# Substitutions in an antibody Fv against a Holdemania glycosyltransferase

The target is a glycosyltransferase family 2 protein from Holdemania, and the sequence used may be just one domain of it. The site combines a helix bearing aromatic side chains, a neighbouring β-strand, and the loop between them, which carries a glutamate.

Target sequence: MKTLVIIPAYNESSNIVNVINNLDNYYNNYDYIVINDCSTDNTESILNVNNIRHITLPVNLGLAGAVQTGYKYAWENGYECAIQFDGDGQHEAIFISTMIKEIEKGADIVQWH

Starting Fv: VH: QVQLVQSGAEVKKPGSSVKVSCKASGGTFRTSLFSWVRQAPGQGLEWMGWISLFFDDTNYAQKFQGRVIITADESSNTAYMELNSLKSEDTAVYYCAKSGNLLVGNIFLFNPRGLGIWGQGTMVTVSS VL: DIVLTQTPLSLPVSLGDQASISCRSSQSVLNSNGYNYLHWYLQKPGQSPKLLIYKVSNRYSGVPDRFSGSGSGTDFTLKISRVEAEDLGVYFCSQMTTGYLITFGAGTKLELK

All structures and outcomes here are computed predictions, not measurements. Numbering runs sequentially along each chain.

In the starting model, heavy CDR-H3 runs along the target strand and its preceding loop, pairing backbone to backbone with Glu80, Ala82 and Gln84. Heavy CDR-H2 covers target Tyr71 and Trp75 on the helix, while the light chain gathers around target Glu80.

## Step 1: heavy F55I/L103V/F108L

With heavy F55I/L103V/F108L, computed binding goes down sharply. All three original side chains rest on target Tyr71, and heavy Phe55 also covers target Lys72 and Trp75. Shrinking them together probably leaves the helix poorly covered, but the variant cannot be placed reliably, so its contacts are unknown.

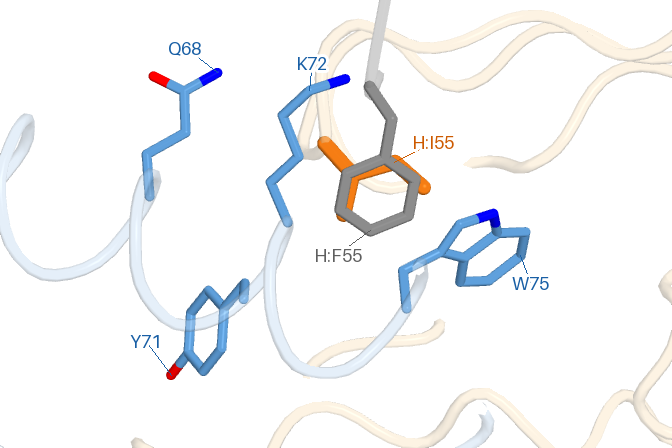
Heavy F55I beside target Gln68, Tyr71, Lys72 and Trp75, with the old side chain gray, the new one orange and target residues blue. Throughout, dashed lines are the polar contacts of just the one model drawn; some don't hold up in repeat predictions, and the text doesn't count them.

## Step 2: heavy L103F and light Y35D/Y37P

Heavy L103F with light Y35D/Y37P is predicted to impair binding. Heavy Phe103 still meets target Tyr71, but both light tyrosines lose their hold on target Glu80. Light Pro37 cannot replace the hydrogen bond to that glutamate, and light Asp35 puts a negative charge near it. Repulsion and lost packing are plausible causes.

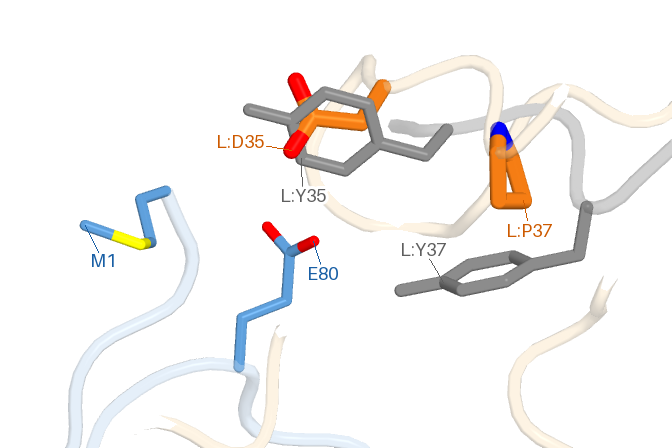
Light Y35D/Y37P with target Met1 and Glu80.

## Step 3: heavy F54M/N101I/L103I

The modelled interface deteriorates greatly with heavy F54M/N101I/L103I. Heavy Phe54 lies against target Gln68 and Tyr71, whereas methionine only grazes Gln68. Neither new isoleucine keeps a steady contact, so heavy position 103 also releases Tyr71. A new salt bridge from heavy Arg113 to target Asp108 evidently fails to compensate.

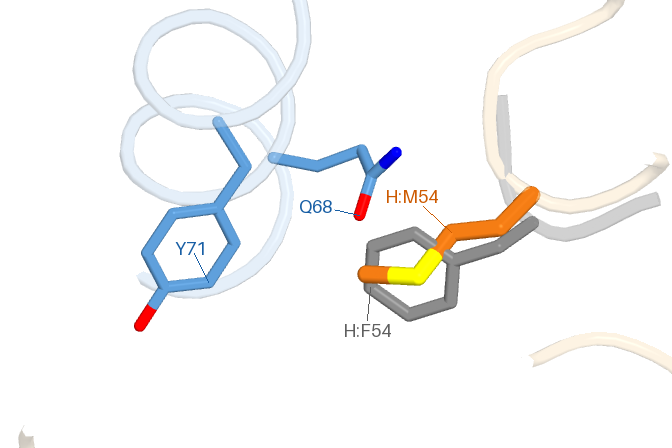
Heavy F54M with target Gln68 and Tyr71.

## Step 4: light Y35F

Light Y35F is predicted to be neutral and is not retained. The ring stays against target Glu80 but loses its contact with target Met1, including a hydrogen bond to that backbone. The hydroxyl therefore seems dispensable.

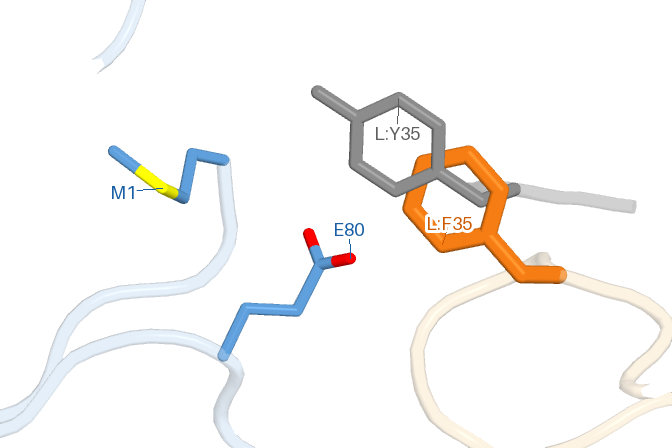
Light Y35F with target Met1 and Glu80.

## Step 5: heavy F55Y/F110L and light Y35W

The calculation strongly disfavors heavy F55Y/F110L with light Y35W. In the parent sequence, heavy Phe110 sits between helix and strand, touching target Ala74, Trp75 and Glu80 through Ala82. Leucine may underfill that space, and the two enlarged aromatics may crowd their neighbours. Without a dependable model of the complex, these remain guesses.

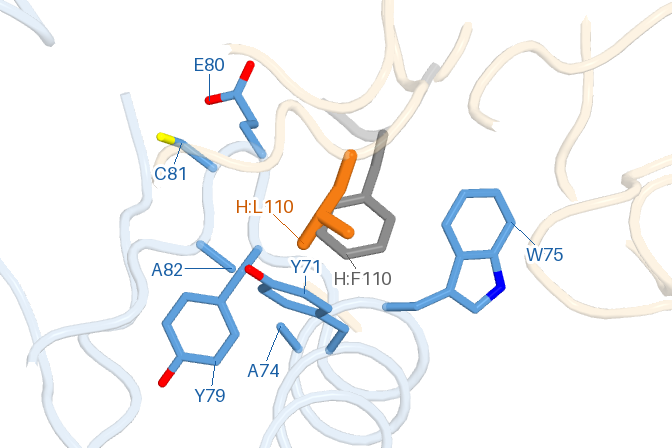
Heavy F110L with target Tyr71, Ala74, Trp75 and Tyr79 through Ala82.

## Step 6: heavy L103H/F110L and light S32R

Heavy L103H/F110L with light S32R is predicted to be highly deleterious. Again no trustworthy binding geometry emerges. The recurrence of F110L casts suspicion on it, but histidine also makes a contact with target Tyr71 more polar, and arginine could bring positive charge near target Lys2.

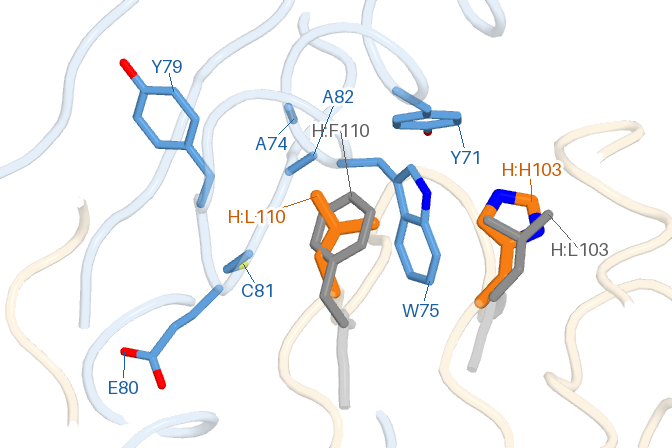
Heavy L103H/F110L with target Tyr71, Ala74, Trp75 and Tyr79 through Ala82.

## Step 7: heavy N101V

Heavy N101V alone sends computed binding steeply down. Both asparagine and valine merely brush target Trp75, and heavy Phe110 even gains contact with target Tyr71, so the contacts do not explain the loss. Asparagine may support a CDR-H3 conformation that valine does not.

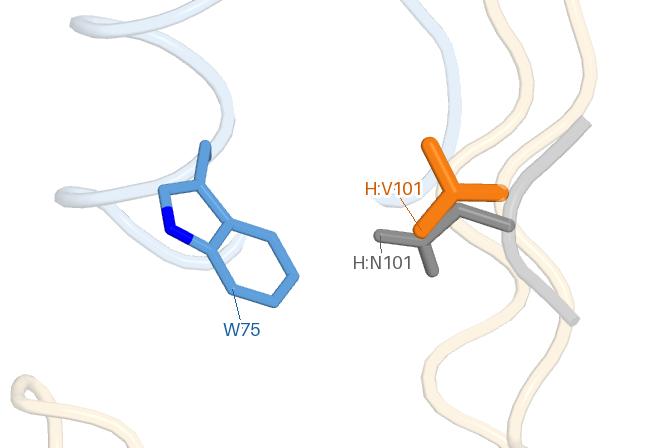
Heavy N101V with target Trp75.

## Step 8: heavy L102F

Heavy L102F leaves computed binding essentially unchanged. Phenylalanine reaches target Val110, where leucine has no stable partner, but the extra hydrophobic contact brings no evident benefit. The starting Fv remains the parent sequence.

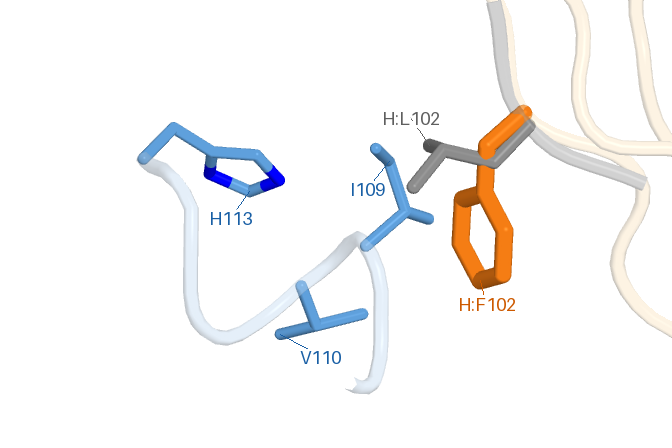
Heavy L102F with target Ile109, Val110 and His113.

## Step 9: heavy N101W/I107W/F108W

Heavy N101W/I107W/F108W is predicted to impair binding severely. Originally, heavy Ile107 leans on target Ile103 and heavy Phe108 on target Tyr71; the variant has no reliable placement. Tryptophans may be too bulky for this closely paired segment, although losing heavy Asn101 could be enough by itself.

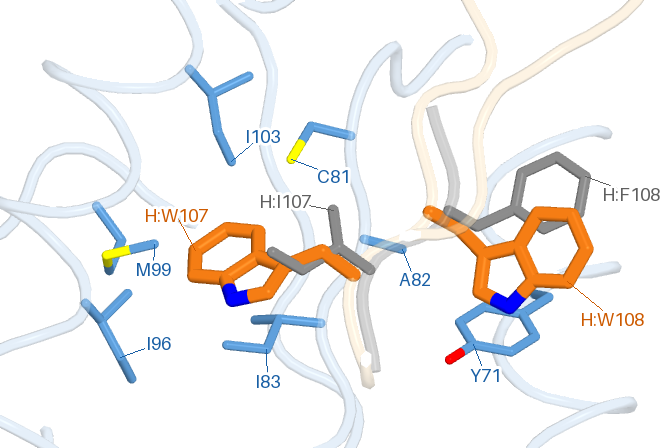
Heavy I107W/F108W with target Tyr71, Cys81 through Ile83, Ile96, Met99 and Ile103.

## Step 10: heavy N106G and light Y60F/M96R

With heavy N106G and light Y60F/M96R, the modelled interface improves, and this becomes the parent sequence. Glycine gives up the asparagine's side-chain contacts with target Gln84 but keeps the backbone hydrogen bonds to target Tyr71 and Gln84. Neither light position makes a steady target contact before or after.

Elsewhere, heavy Leu102 and Leu109 settle onto target Trp112 and light Asn33 onto target Gly78, while light Tyr35 loses its packing against target Met1. Glycine's flexibility may let the loop seat better, but the three substitutions cannot be credited separately.

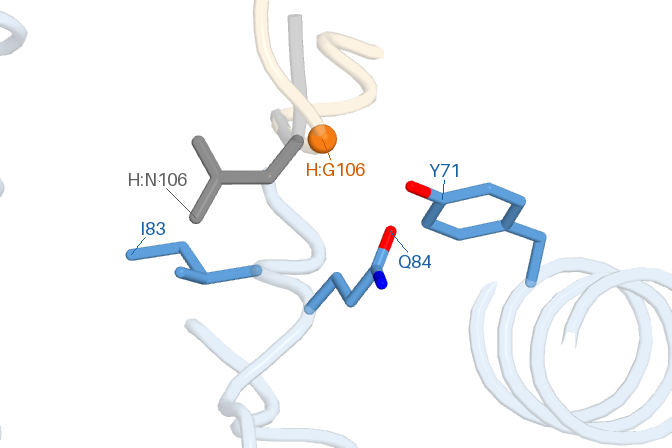
Heavy N106G with target Tyr71, Ile83 and Gln84.

## Step 11: heavy G100K

Heavy G100K is disfavored by the calculation. Glycine lightly touches target Trp112, whereas lysine finds no partner. Heavy Leu102 and Leu109 come away from that tryptophan, and heavy Arg113 loses its hydrogen bond to the backbone of target Ala107. A long, charged side chain here probably disturbs the loop.

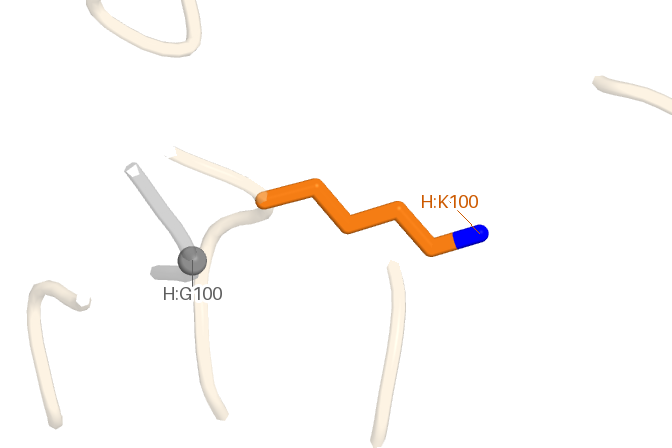
Heavy G100K, with no target residue near enough to draw.

## Step 12: heavy F54Y/N101S/F108L

Computed binding falls a long way with heavy F54Y/N101S/F108L. Heavy Tyr54 and Leu108 keep their predecessors' contacts, while heavy Ser101 loses a faint touch on target Trp112. The Fv shifts, gaining some contacts but giving up packing against target Ile103 and Trp112. Step 7 makes the loss of asparagine a suspect, though any of the three could contribute.

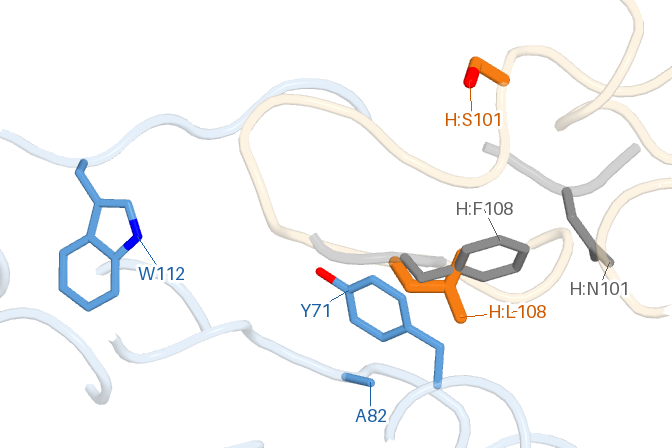
Heavy N101S/F108L with target Tyr71, Ala82 and Trp112.

## Step 13: heavy F108L and light T98L/Y100L

Heavy F108L with light T98L/Y100L is predicted to be strongly deleterious. The local contacts explain little: heavy Leu108 still meets target Tyr71, light Leu100 still meets target Trp75, and light Leu98 rests on target Gly78. Leucines may cover those target rings less well than aromatics do, and CDR-H3 also loses its packing against target Trp112. The parent sequence stays that of step 10.

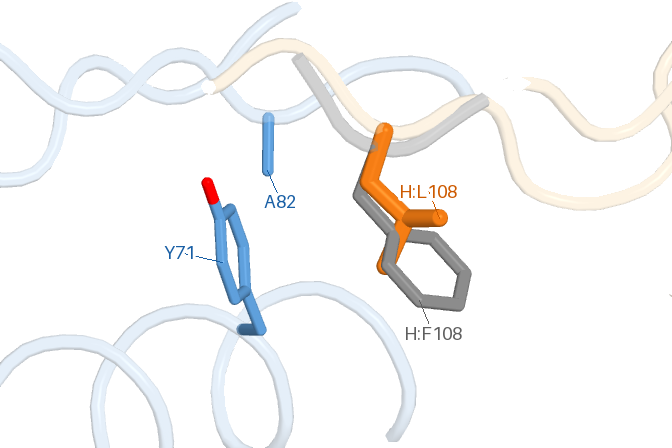
Heavy F108L with target Tyr71 and Ala82.

## Step 14: heavy P112R

Heavy P112R is predicted to be beneficial and is carried forward. Proline only skims target Glu80. Arginine lies along target Trp75, Gly78 and Tyr79 and hydrogen-bonds to the backbones of Trp75 and Tyr79, probably because exposed carbonyls at the end of a helix suit its guanidinium group.

Heavy Thr28 also gains hydrogen bonds to target His113, and light Ser61 reaches target Trp112. Heavy Leu102 and Leu109 leave that tryptophan, so those contacts appear not to be essential.

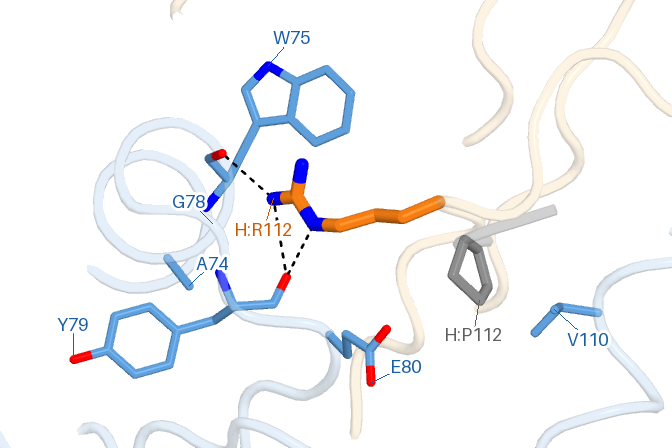
Heavy P112R with target Ala74, Trp75, Gly78, Tyr79, Glu80 and Val110.

## The resulting Fv

The best design carries heavy N106G/P112R and light Y60F/M96R. Its predicted binding is far better than that of the starting Fv, and its interface is modelled with confidence.

Final Fv: VH: QVQLVQSGAEVKKPGSSVKVSCKASGGTFRTSLFSWVRQAPGQGLEWMGWISLFFDDTNYAQKFQGRVIITADESSNTAYMELNSLKSEDTAVYYCAKSGNLLVGGIFLFNRRGLGIWGQGTMVTVSS VL: DIVLTQTPLSLPVSLGDQASISCRSSQSVLNSNGYNYLHWYLQKPGQSPKLLIYKVSNRFSGVPDRFSGSGSGTDFTLKISRVEAEDLGVYFCSQRTTGYLITFGAGTKLELK

In this model, light Phe60 touches target Gln111, light Arg96 lies against target Trp75, and heavy Arg113 forms a salt bridge with target Asp108.

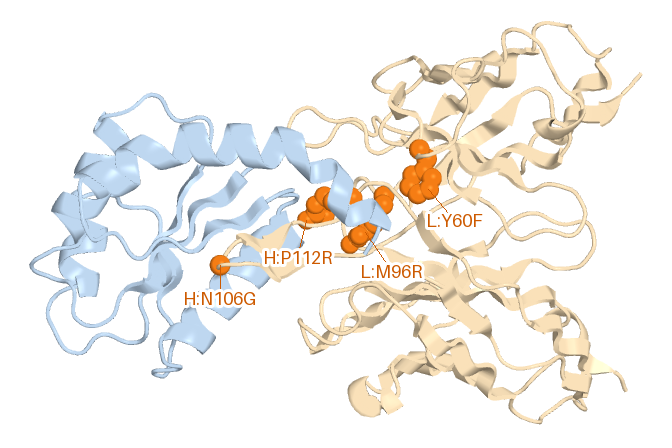
The whole final complex, with the target pale blue, the binder pale orange and the substituted side chains as orange spheres.

## What this target wants

The predictions favor a CDR-H3 whose backbone pairs with target Gln84, Ala82 and Glu80 through heavy positions 106, 108 and 110. They favor hydrophobic cover over target Tyr71 and Trp75, supplied here by heavy Phe54, Phe55, Leu103, Phe108 and Phe110, although these were only changed in combinations. Near target Glu80, either tyrosine or phenylalanine serves at light 35, and light Lys55 provides a countercharge.

The clearest single gain is arginine at heavy 112, which donates hydrogen bonds to the target backbone. Glycine at heavy 106 is favored together with light Phe60 and Arg96.

The calculations argue against trimming the aromatic contacts to aliphatic ones, crowding CDR-H3 with tryptophans, or placing an acid beside target Glu80. They also favor keeping heavy Gly100 and Asn101, which hardly touch the target but may shape the loop that does.